# Reshaping a minibinder against a FecR domain protein

Let's begin with the surface our binder covers: a patch of beta strands and neighbouring loops, where an exposed tyrosine and a proline lie among charged and small polar side chains. It belongs to our target, a FecR protein domain-containing protein from Desulfuromonadia. Every structure and outcome here is a prediction, with no affinity measurement behind it.

Here is the target: MRNLLTVTLILLTAALLTGMGNLGGTPEGTVPKTDENIRAQLVDRAGVSNELSRFSMDGNVVFEGRRGEGTMSLFFRDLKEVSFGAVSGSDVPADLLLMSGKHVQLKVNKSAIFYGDTGSGAYRIAAGDVTRIVFRK

And here is the starting minibinder, 83 residues long: DRARFERDFDRLRQLNSAFVQGGPADDSRRERRRQLRRFRRAYRRAFRSAARVGEDAIDDVDYVYDKFMQFYRAAEAAEARRQ

Backbone model:
């Protein structure tokens, strides 16, 4: 009994240490390193607004989406605002307002992740849960 | 089936986010490959559970896979340039 209990405790301790060492490197509280410090306000579907720094889409300062059969990439610095429509299947329609005043319509996979720093901690959200992004200039 | 998919997909996204959010920029090639192996294992699991749910779930899993691999290949290329 004591030997079995001792082995069990050792195995549990080893599993915890192994799990801790394999937490995928960086803790959840880390914001991706980016080429530019993009600032943005992001509003989720619950109506909650967050002011974010080091803003990124999947770790890049580029908004990526599909236009027809092609993929289009636009630098955040060229955007004023993005509005998201209703999720349809795997896609979310996005209306991009460019600094030029033009509008571009793209489809975004709902599982694209936006990252940022709230000042109080790391923030992340899936595109399917976002309604609006306003870039600070 | 959906509950299982949600758990498997959450795990896959967690591994991707950890790698993207600050990953092994300083880490050895060995650690980066370990993260890739762990991610691929999670991908296979998530894909199997997604297949039981439907095509939209498969598309979501494959999106995350494509983004992880894109980031991984960029990290490999950056290291190769330093060598």
């Amino acid at each position: 009994m004591r030997n079995l209990l001792t082995v069990t405790l050792i195995l549990l301790t080893a599993a915890l240490l192994t799990g801790m060492g394999n937490l995928g490197g960086t803790p959840e509280g880390t914001v991706p390193k980016t080429d530019e410090n993009i600032r943005a306000q992001l509003v989720d579907r619950a109506g909650v607004s967050n002011e974010l720094s080091r803003f990124s889409m999947d770790g890049n300062v580029v908004f990526e989406g599909r236009r027809g059969e092609g993929t289009m990439s636009l630098f955040f610095r060229d955007l004023k605002e993005v509005s998201f429509g209703a999720v349809s299947g795997s896609d979310v329609p996005a209306d991009l307002l460019l600094m030029s005043g033009k509008h571009v319509q793209l489809k975004v996979n709902k599982s694209a992740i936006f990252y940022g720093d709230t000042g109080s901690g790391a923030y992340r959200i899936a595109a399917g849960d976002v309604t609006r992004i306003v870039f600070r200039k | 089936d959906r509950a299982r998919f949600e758990r498997d997909f959450d795990r896959l996204r967690q591994l991707n986010s950890a790698f993207v959010q600050g990953g092994p920029a300083d880490d050895s090639r060995r650690e980066r490959r370990r993260q890739l192996r762990r991610f691929r294992r999670a991908y296979r699991r998530a894909f199997r559970s997604a297949a039981r749910v439907g095509e939209d779930a498969i598309d979501d899993v494959d999106y995350v896979y494509d983004k992880f691999m894109q980031f991984y290949r960029a990290a490999e290329a950056a290291e190769a340039r330093r060598q």

The binder meets the target with helices 1 and 3. Each trial makes one mutation in the working design, meaning the best so far, and is judged against it.

## Glutamate in place of Gly22

We start in helix 1, where the binder's Gly22 just grazes the target's Thr30. With glutamate there, the design performs about the same in silico, so we keep glycine. Glu22 finds no lasting partner, the pose shifts, and the binder's Gln21 loses its hydrogen bond to the target's Thr30 backbone.

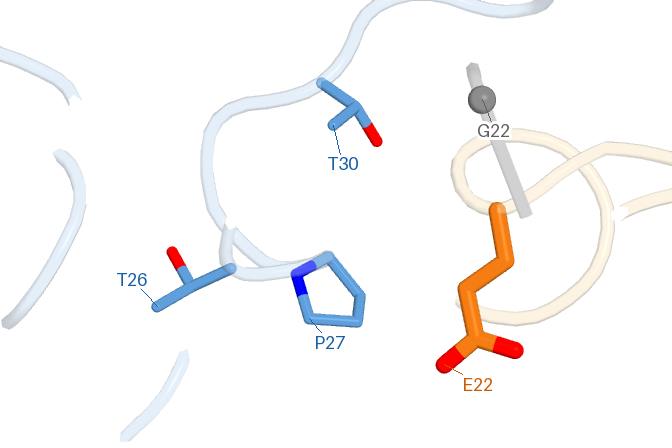
Glutamate (orange) replaces Gly22 (gray), with the target's Thr26, Pro27 and Thr30 in blue. These views use one predicted model apiece and draw its polar contacts as dashes; some don't hold up in repeat predictions, and the text doesn't count them.

## Serine in place of Gly22

Now serine replaces that same lightly touching glycine. This variant outperforms the working design in silico and takes its place. The pose shifts, and Ser22 only brushes the target's Gly29 and Lys33, contacts too faint to explain the gain.

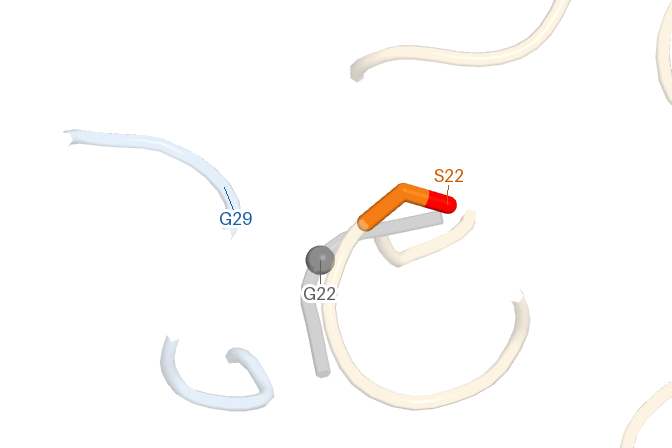
Serine replaces Gly22 near the target's Gly29, with the old binder laid onto the new pose.

## Serine in place of Asp60

Over in helix 3, the binder's Asp60 makes a hydrogen bond to the target's Ser90 and a salt bridge with its Lys110. Serine here underperforms badly in silico, and the binder can no longer be placed with confidence. Losing the negative charge opposite that lysine is a plausible cause.

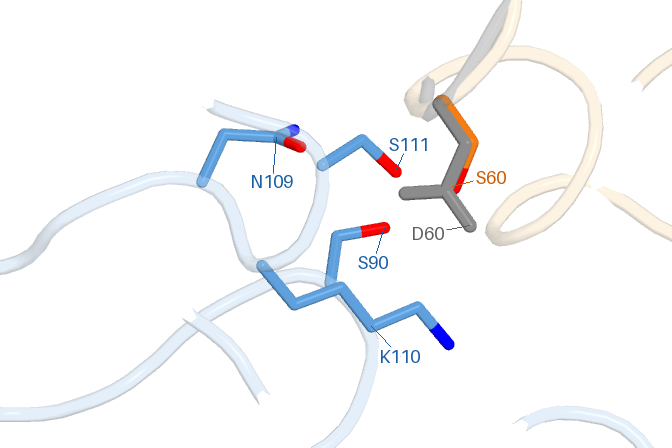
Serine replaces Asp60, overlaid on the earlier pose beside the target's Ser90 and Lys110.

## Tyrosine in place of Asp60

What if tyrosine faces the target's Ser90 and Lys110 instead of that aspartate? The computed result is a large drop, with no reliable pose, so Asp60 stays. Neither a small nor a large hydroxyl-bearing side chain stands in for it, which suggests that charge matters.

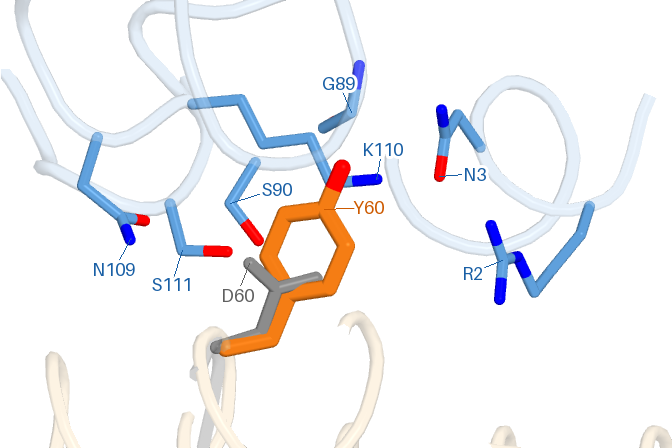
Tyrosine replaces Asp60, overlaid on the earlier pose near the target's Ser90, Asn109 and Lys110.

## Arginine in place of Gln21

Gln21, in the binder's helix 1, currently rests against the target's Thr30 and Tyr115, and hydrogen-bonds to its Thr30 backbone and Arg124. The arginine variant underperforms by a wide margin in silico. Its pose is uncertain, but a longer, positive side chain may be crowded here, or repelled by the target's Arg124.

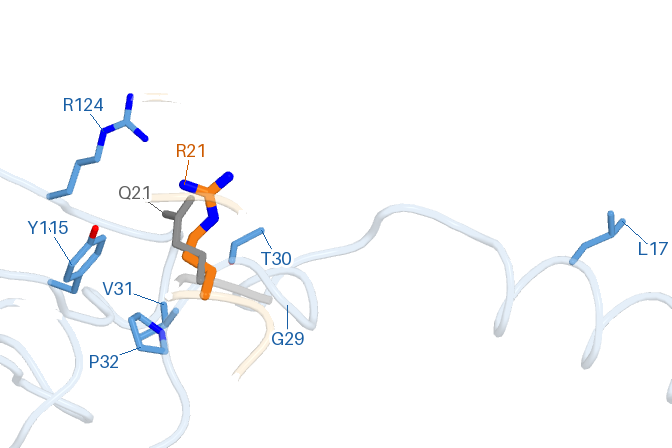
Arginine replaces Gln21 among the target's Thr30, Pro32, Tyr115 and Arg124.

## Isoleucine in place of Asn16

On the same helix, isoleucine replaces Asn16, which makes only glancing contact with the target's Tyr115. Predicted performance falls steeply, and no trustworthy pose emerges. So light a contact hardly explains this; perhaps the position tolerates hydrophobic bulk poorly.

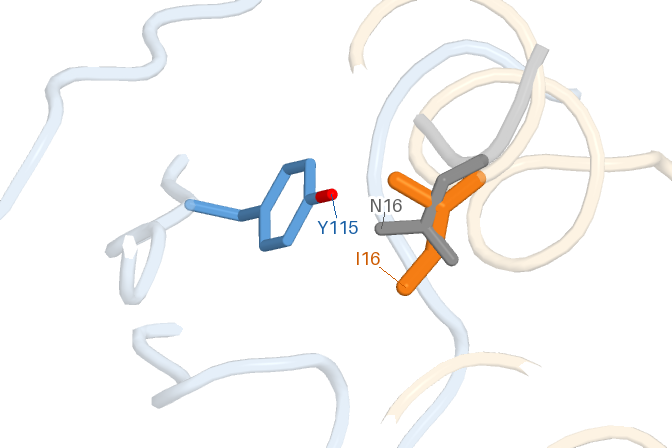
Isoleucine replaces Asn16, overlaid on the earlier pose with the target's Tyr115.

## Asparagine in place of Asp56

The binder's Asp56, in helix 3, lies against the target's Gly89, and its backbone hydrogen-bonds to the target's Ser90. Asparagine comes out roughly level in silico, and we keep aspartate. Both contacts survive, probably because neither needs a charged side chain.

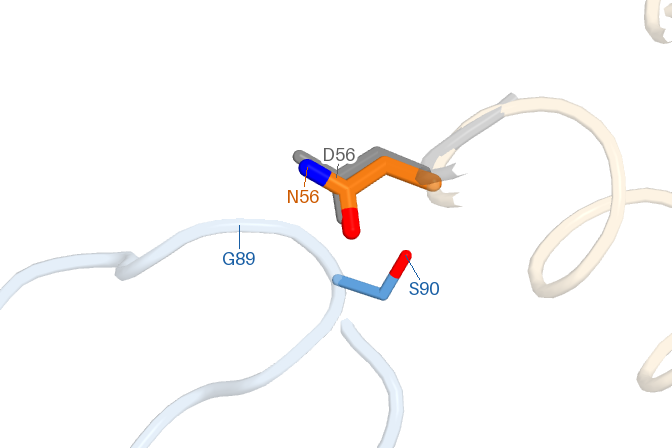
Asparagine replaces Asp56 beside the target's Gly89 and Ser90.

## Histidine in place of Lys67

Further along helix 3, Lys67 leans on the target's Asp58 and forms a salt bridge with its Glu64. With histidine, the design underperforms severely in silico and has no dependable pose. Histidine is shorter and mostly uncharged at neutral pH, so it likely serves this acidic patch poorly.

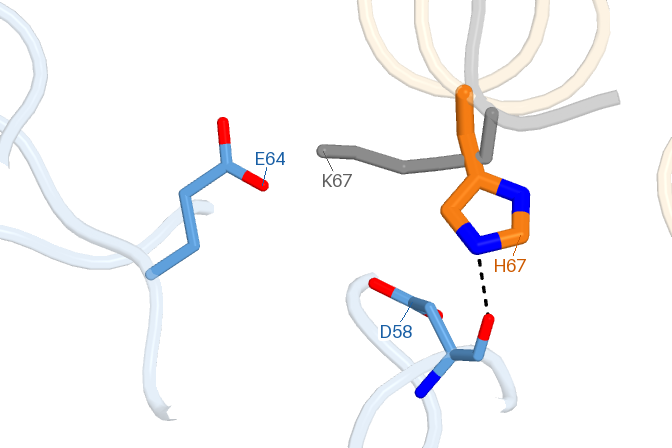
Histidine replaces Lys67, shown with the target's Asp58 and Glu64.

## Glutamine in place of Arg13

Back in helix 1, the binder's Arg13 has no consistent contact with the target. Glutamine outperforms it in silico, and joins Ser22 in the working design. Gln13 hydrogen-bonds to the backbone of the target's Ser111, while the pose shifts and the binder's Asp56 and Asp60 lose their hydrogen bonds to the target's Ser90. The shorter, neutral amide seems well placed to meet that backbone.

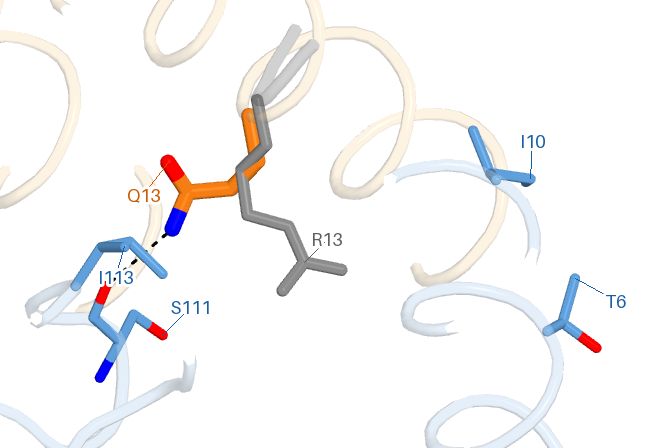
Glutamine replaces Arg13 near the target's Ser111 and Ile113.

## Leucine in place of Val20

The binder's Val20, in helix 1, nestles against the target's Pro32 and Tyr115. Leucine adds just one carbon, and it underperforms heavily in silico. Leu20 keeps the tyrosine contact but loses the proline. In the shifted pose, the binder's Tyr63 and Phe71 settle against the target's Asp58, while the binder's Gln21 loses its bond to the target's Thr30 backbone. Valine's compact shape apparently fits better.

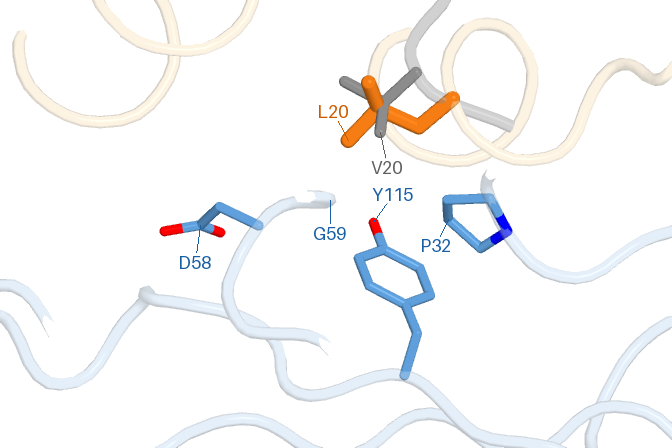
Leucine replaces Val20 among the target's Pro32, Asp58, Gly59 and Tyr115.

## Alanine in place of Gln21

We return to the binder's Gln21, which touches the target's Thr30 and Tyr115 and hydrogen-bonds to that threonine's backbone. Trimmed to alanine, it gives a variant that outperforms in silico, and we carry Ala21 forward. The pose shifts, leaving alanine simply resting against the threonine. Together with the arginine result, this suggests that small size is worth more here than the hydrogen bond. Alanine's preference for helices may also help.

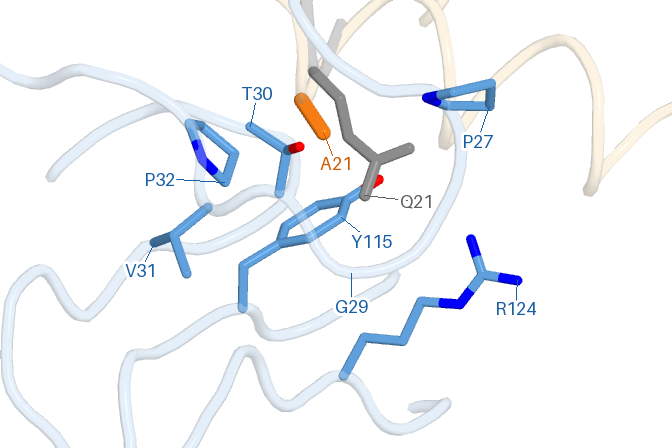
Alanine replaces Gln21, with the target's Thr30, Pro32, Tyr115 and Arg124.

## Lysine in place of Gln13

Next, lysine replaces the binder's Gln13, the helix 1 partner of the target's Ser111 backbone. The mutation underperforms in silico, so glutamine remains. Like arginine before it, Lys13 makes no stable contact, which supports the idea that the amide's hydrogen bond is useful.

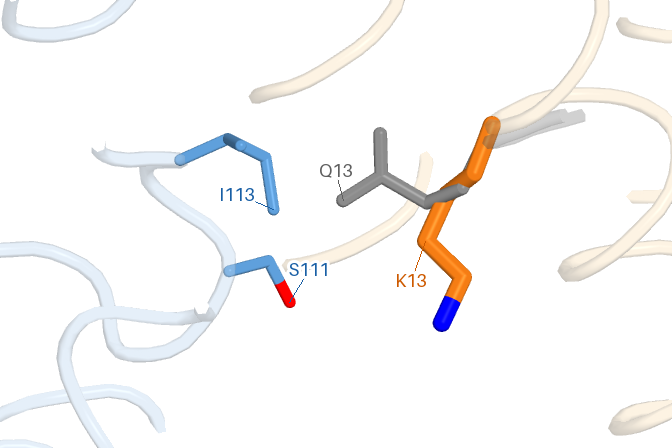
Lysine replaces Gln13 near the target's Ser111 and Ile113.

## Threonine in place of Tyr63

The binder's Tyr63, in helix 3, lies across the target's Asn109, Ser111 and Ala112 and hydrogen-bonds to its Asp58. Threonine brings a large computed loss and leaves the pose unresolved. It also has a hydroxyl, but presumably lacks the reach and broad face of the ring.

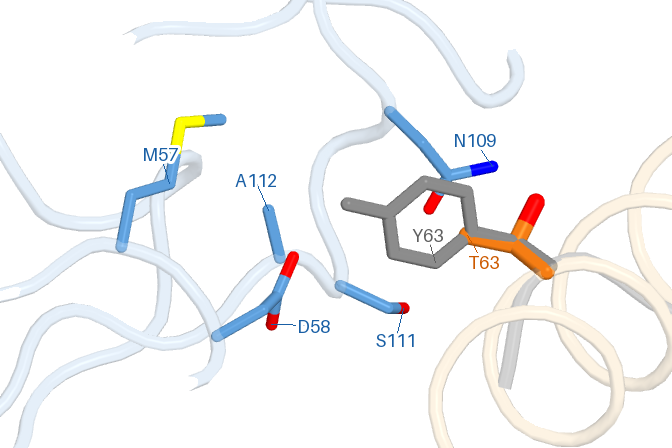
Threonine replaces Tyr63, overlaid on the earlier pose with the target's Asp58, Asn109, Ser111 and Ala112.

## Serine in place of Asp60, alongside Gln13 and Ala21

This mutation now meets a changed working design, where Asp60 holds only its salt bridge to the target's Lys110. Serine underperforms in silico again, though less drastically, and we keep aspartate. Ser60 hydrogen-bonds to the target's Ser111. The binder's Ser17 gains a hydrogen bond to the target's Tyr115, and the binder's Asp59 touches and hydrogen-bonds to the target's Ser90. These additions apparently do not make up for the lost charge pair.

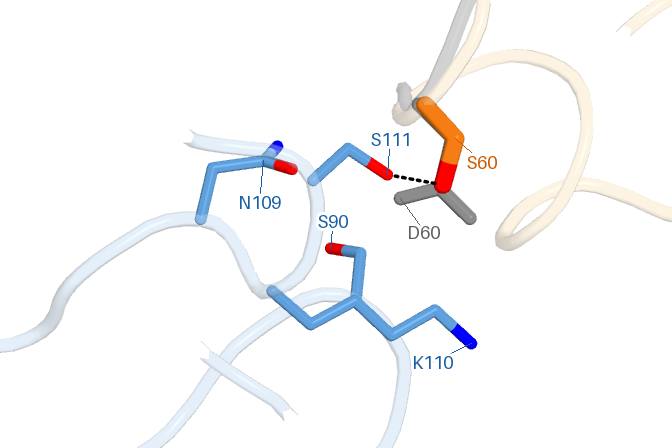
Serine replaces Asp60 beside the target's Ser90, Lys110 and Ser111.

## Phenylalanine in place of Asn16

At this point the binder's Asn16, in helix 1, has no persistent target contact. Put phenylalanine there, and the design underperforms sharply in silico. The ring only skims the target's Asp58 and Tyr115, and the pose shifts. The binder's Ser17 gains a hydrogen bond to that tyrosine and its Phe71 meets that aspartate, but its Ser17 and Val20 lose their packing against the target's Arg124 and Tyr115, respectively. As with isoleucine, hydrophobic bulk may disturb how the helix sits.

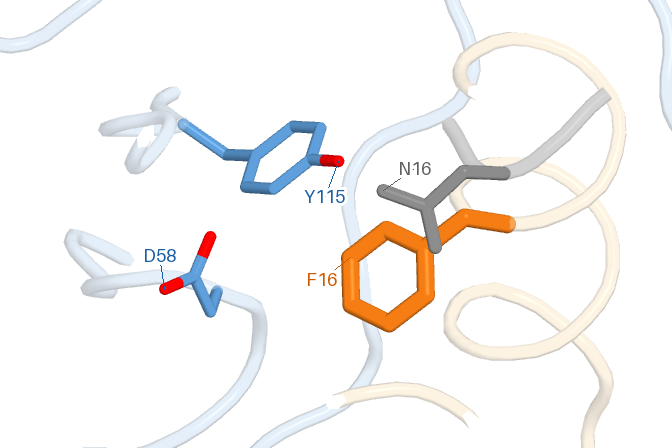
Phenylalanine replaces Asn16 near the target's Asp58 and Tyr115.

## Arginine in place of Tyr63

Recall that the binder's Tyr63 hydrogen-bonds to the target's Asp58 and covers its Asn109, Ser111 and Ala112. Arginine falls far behind in silico, with no convincing pose. It could in principle pair with the aspartate, so this result and the threonine one point toward a need for the ring's shape.

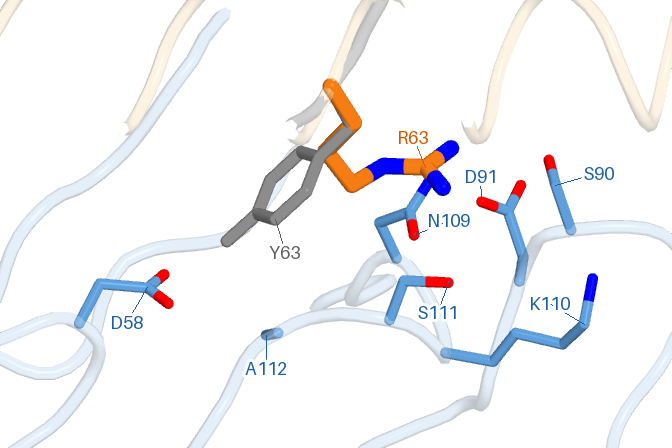
Arginine replaces Tyr63, overlaid on the earlier pose among the target's Asp58, Asn109, Ser111 and Ala112.

## Leucine in place of Asp26

In a binder loop, Asp26 forms a salt bridge with the target's Lys33. Leucine leaves predicted performance essentially unchanged, so aspartate stays. Leu26 has no regular partner, while the binder's Ser22 now rests against the target's Gly29. The salt bridge may contribute little, or the new packing may offset its loss.

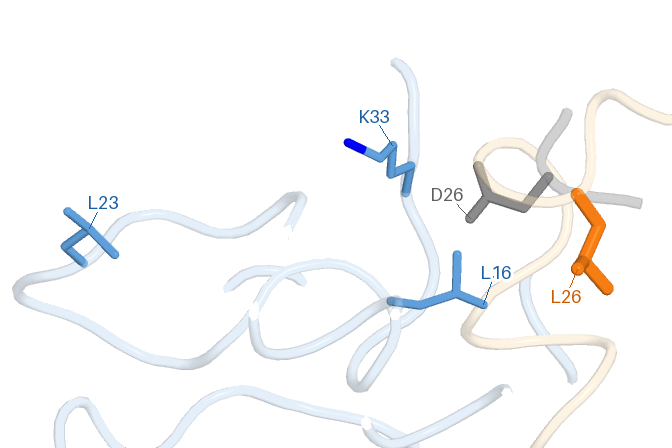
Leucine replaces Asp26, shown with the target's Leu16, Leu23 and Lys33.

## Glutamine, alanine and serine in place of Arg13, Gln21 and Gly22

The best design overall carries these three mutations, all in helix 1. It far outperforms the starting design in silico, and its interface is predicted with confidence.

Here is its sequence: DRARFERDFDRLQQLNSAFVASGPADDSRRERRRQLRRFRRAYRRAFRSAARVGEDAIDDVDYVYDKFMQFYRAAEAAEARRQ

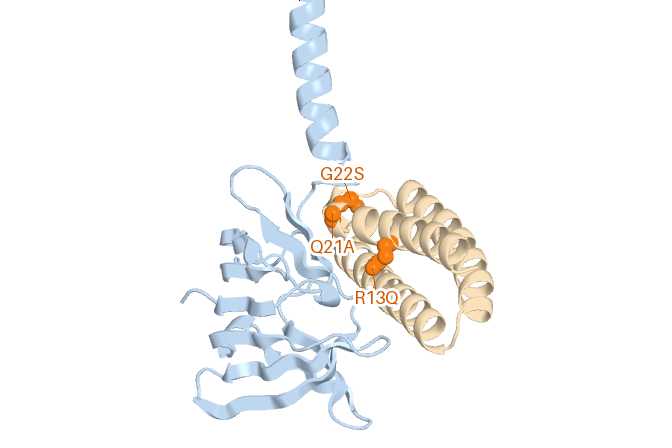
The whole final complex shows the target in pale blue and the binder in pale orange, with the binder's Gln13, Ala21 and Ser22 side chains as orange spheres.

So what does this target want from a binder? On helix 1, the predictions favor modest side chains: glutamine at 13 for the target's Ser111 backbone, valine at 20 against its Pro32 and Tyr115, and alanine at 21 against its Thr30. Serine is favored at 22, for unclear reasons. The binder's Phe9 meets the target's Ser111, and the binder's Ser17 meets the target's Tyr115 and Arg124, though no trial varies either position.

On helix 3, the predictions favor aspartate at 60 opposite the target's Lys110, tyrosine at 63 reaching its Asp58, and lysine at 67 opposite its Glu64. They are more forgiving about the binder's charges at 26 and 56. What they advise against is hydrophobic bulk at 16, a longer side chain at 20, long positive side chains at 13 and 21, and giving up the ring at 63 or the charges at 60 and 67.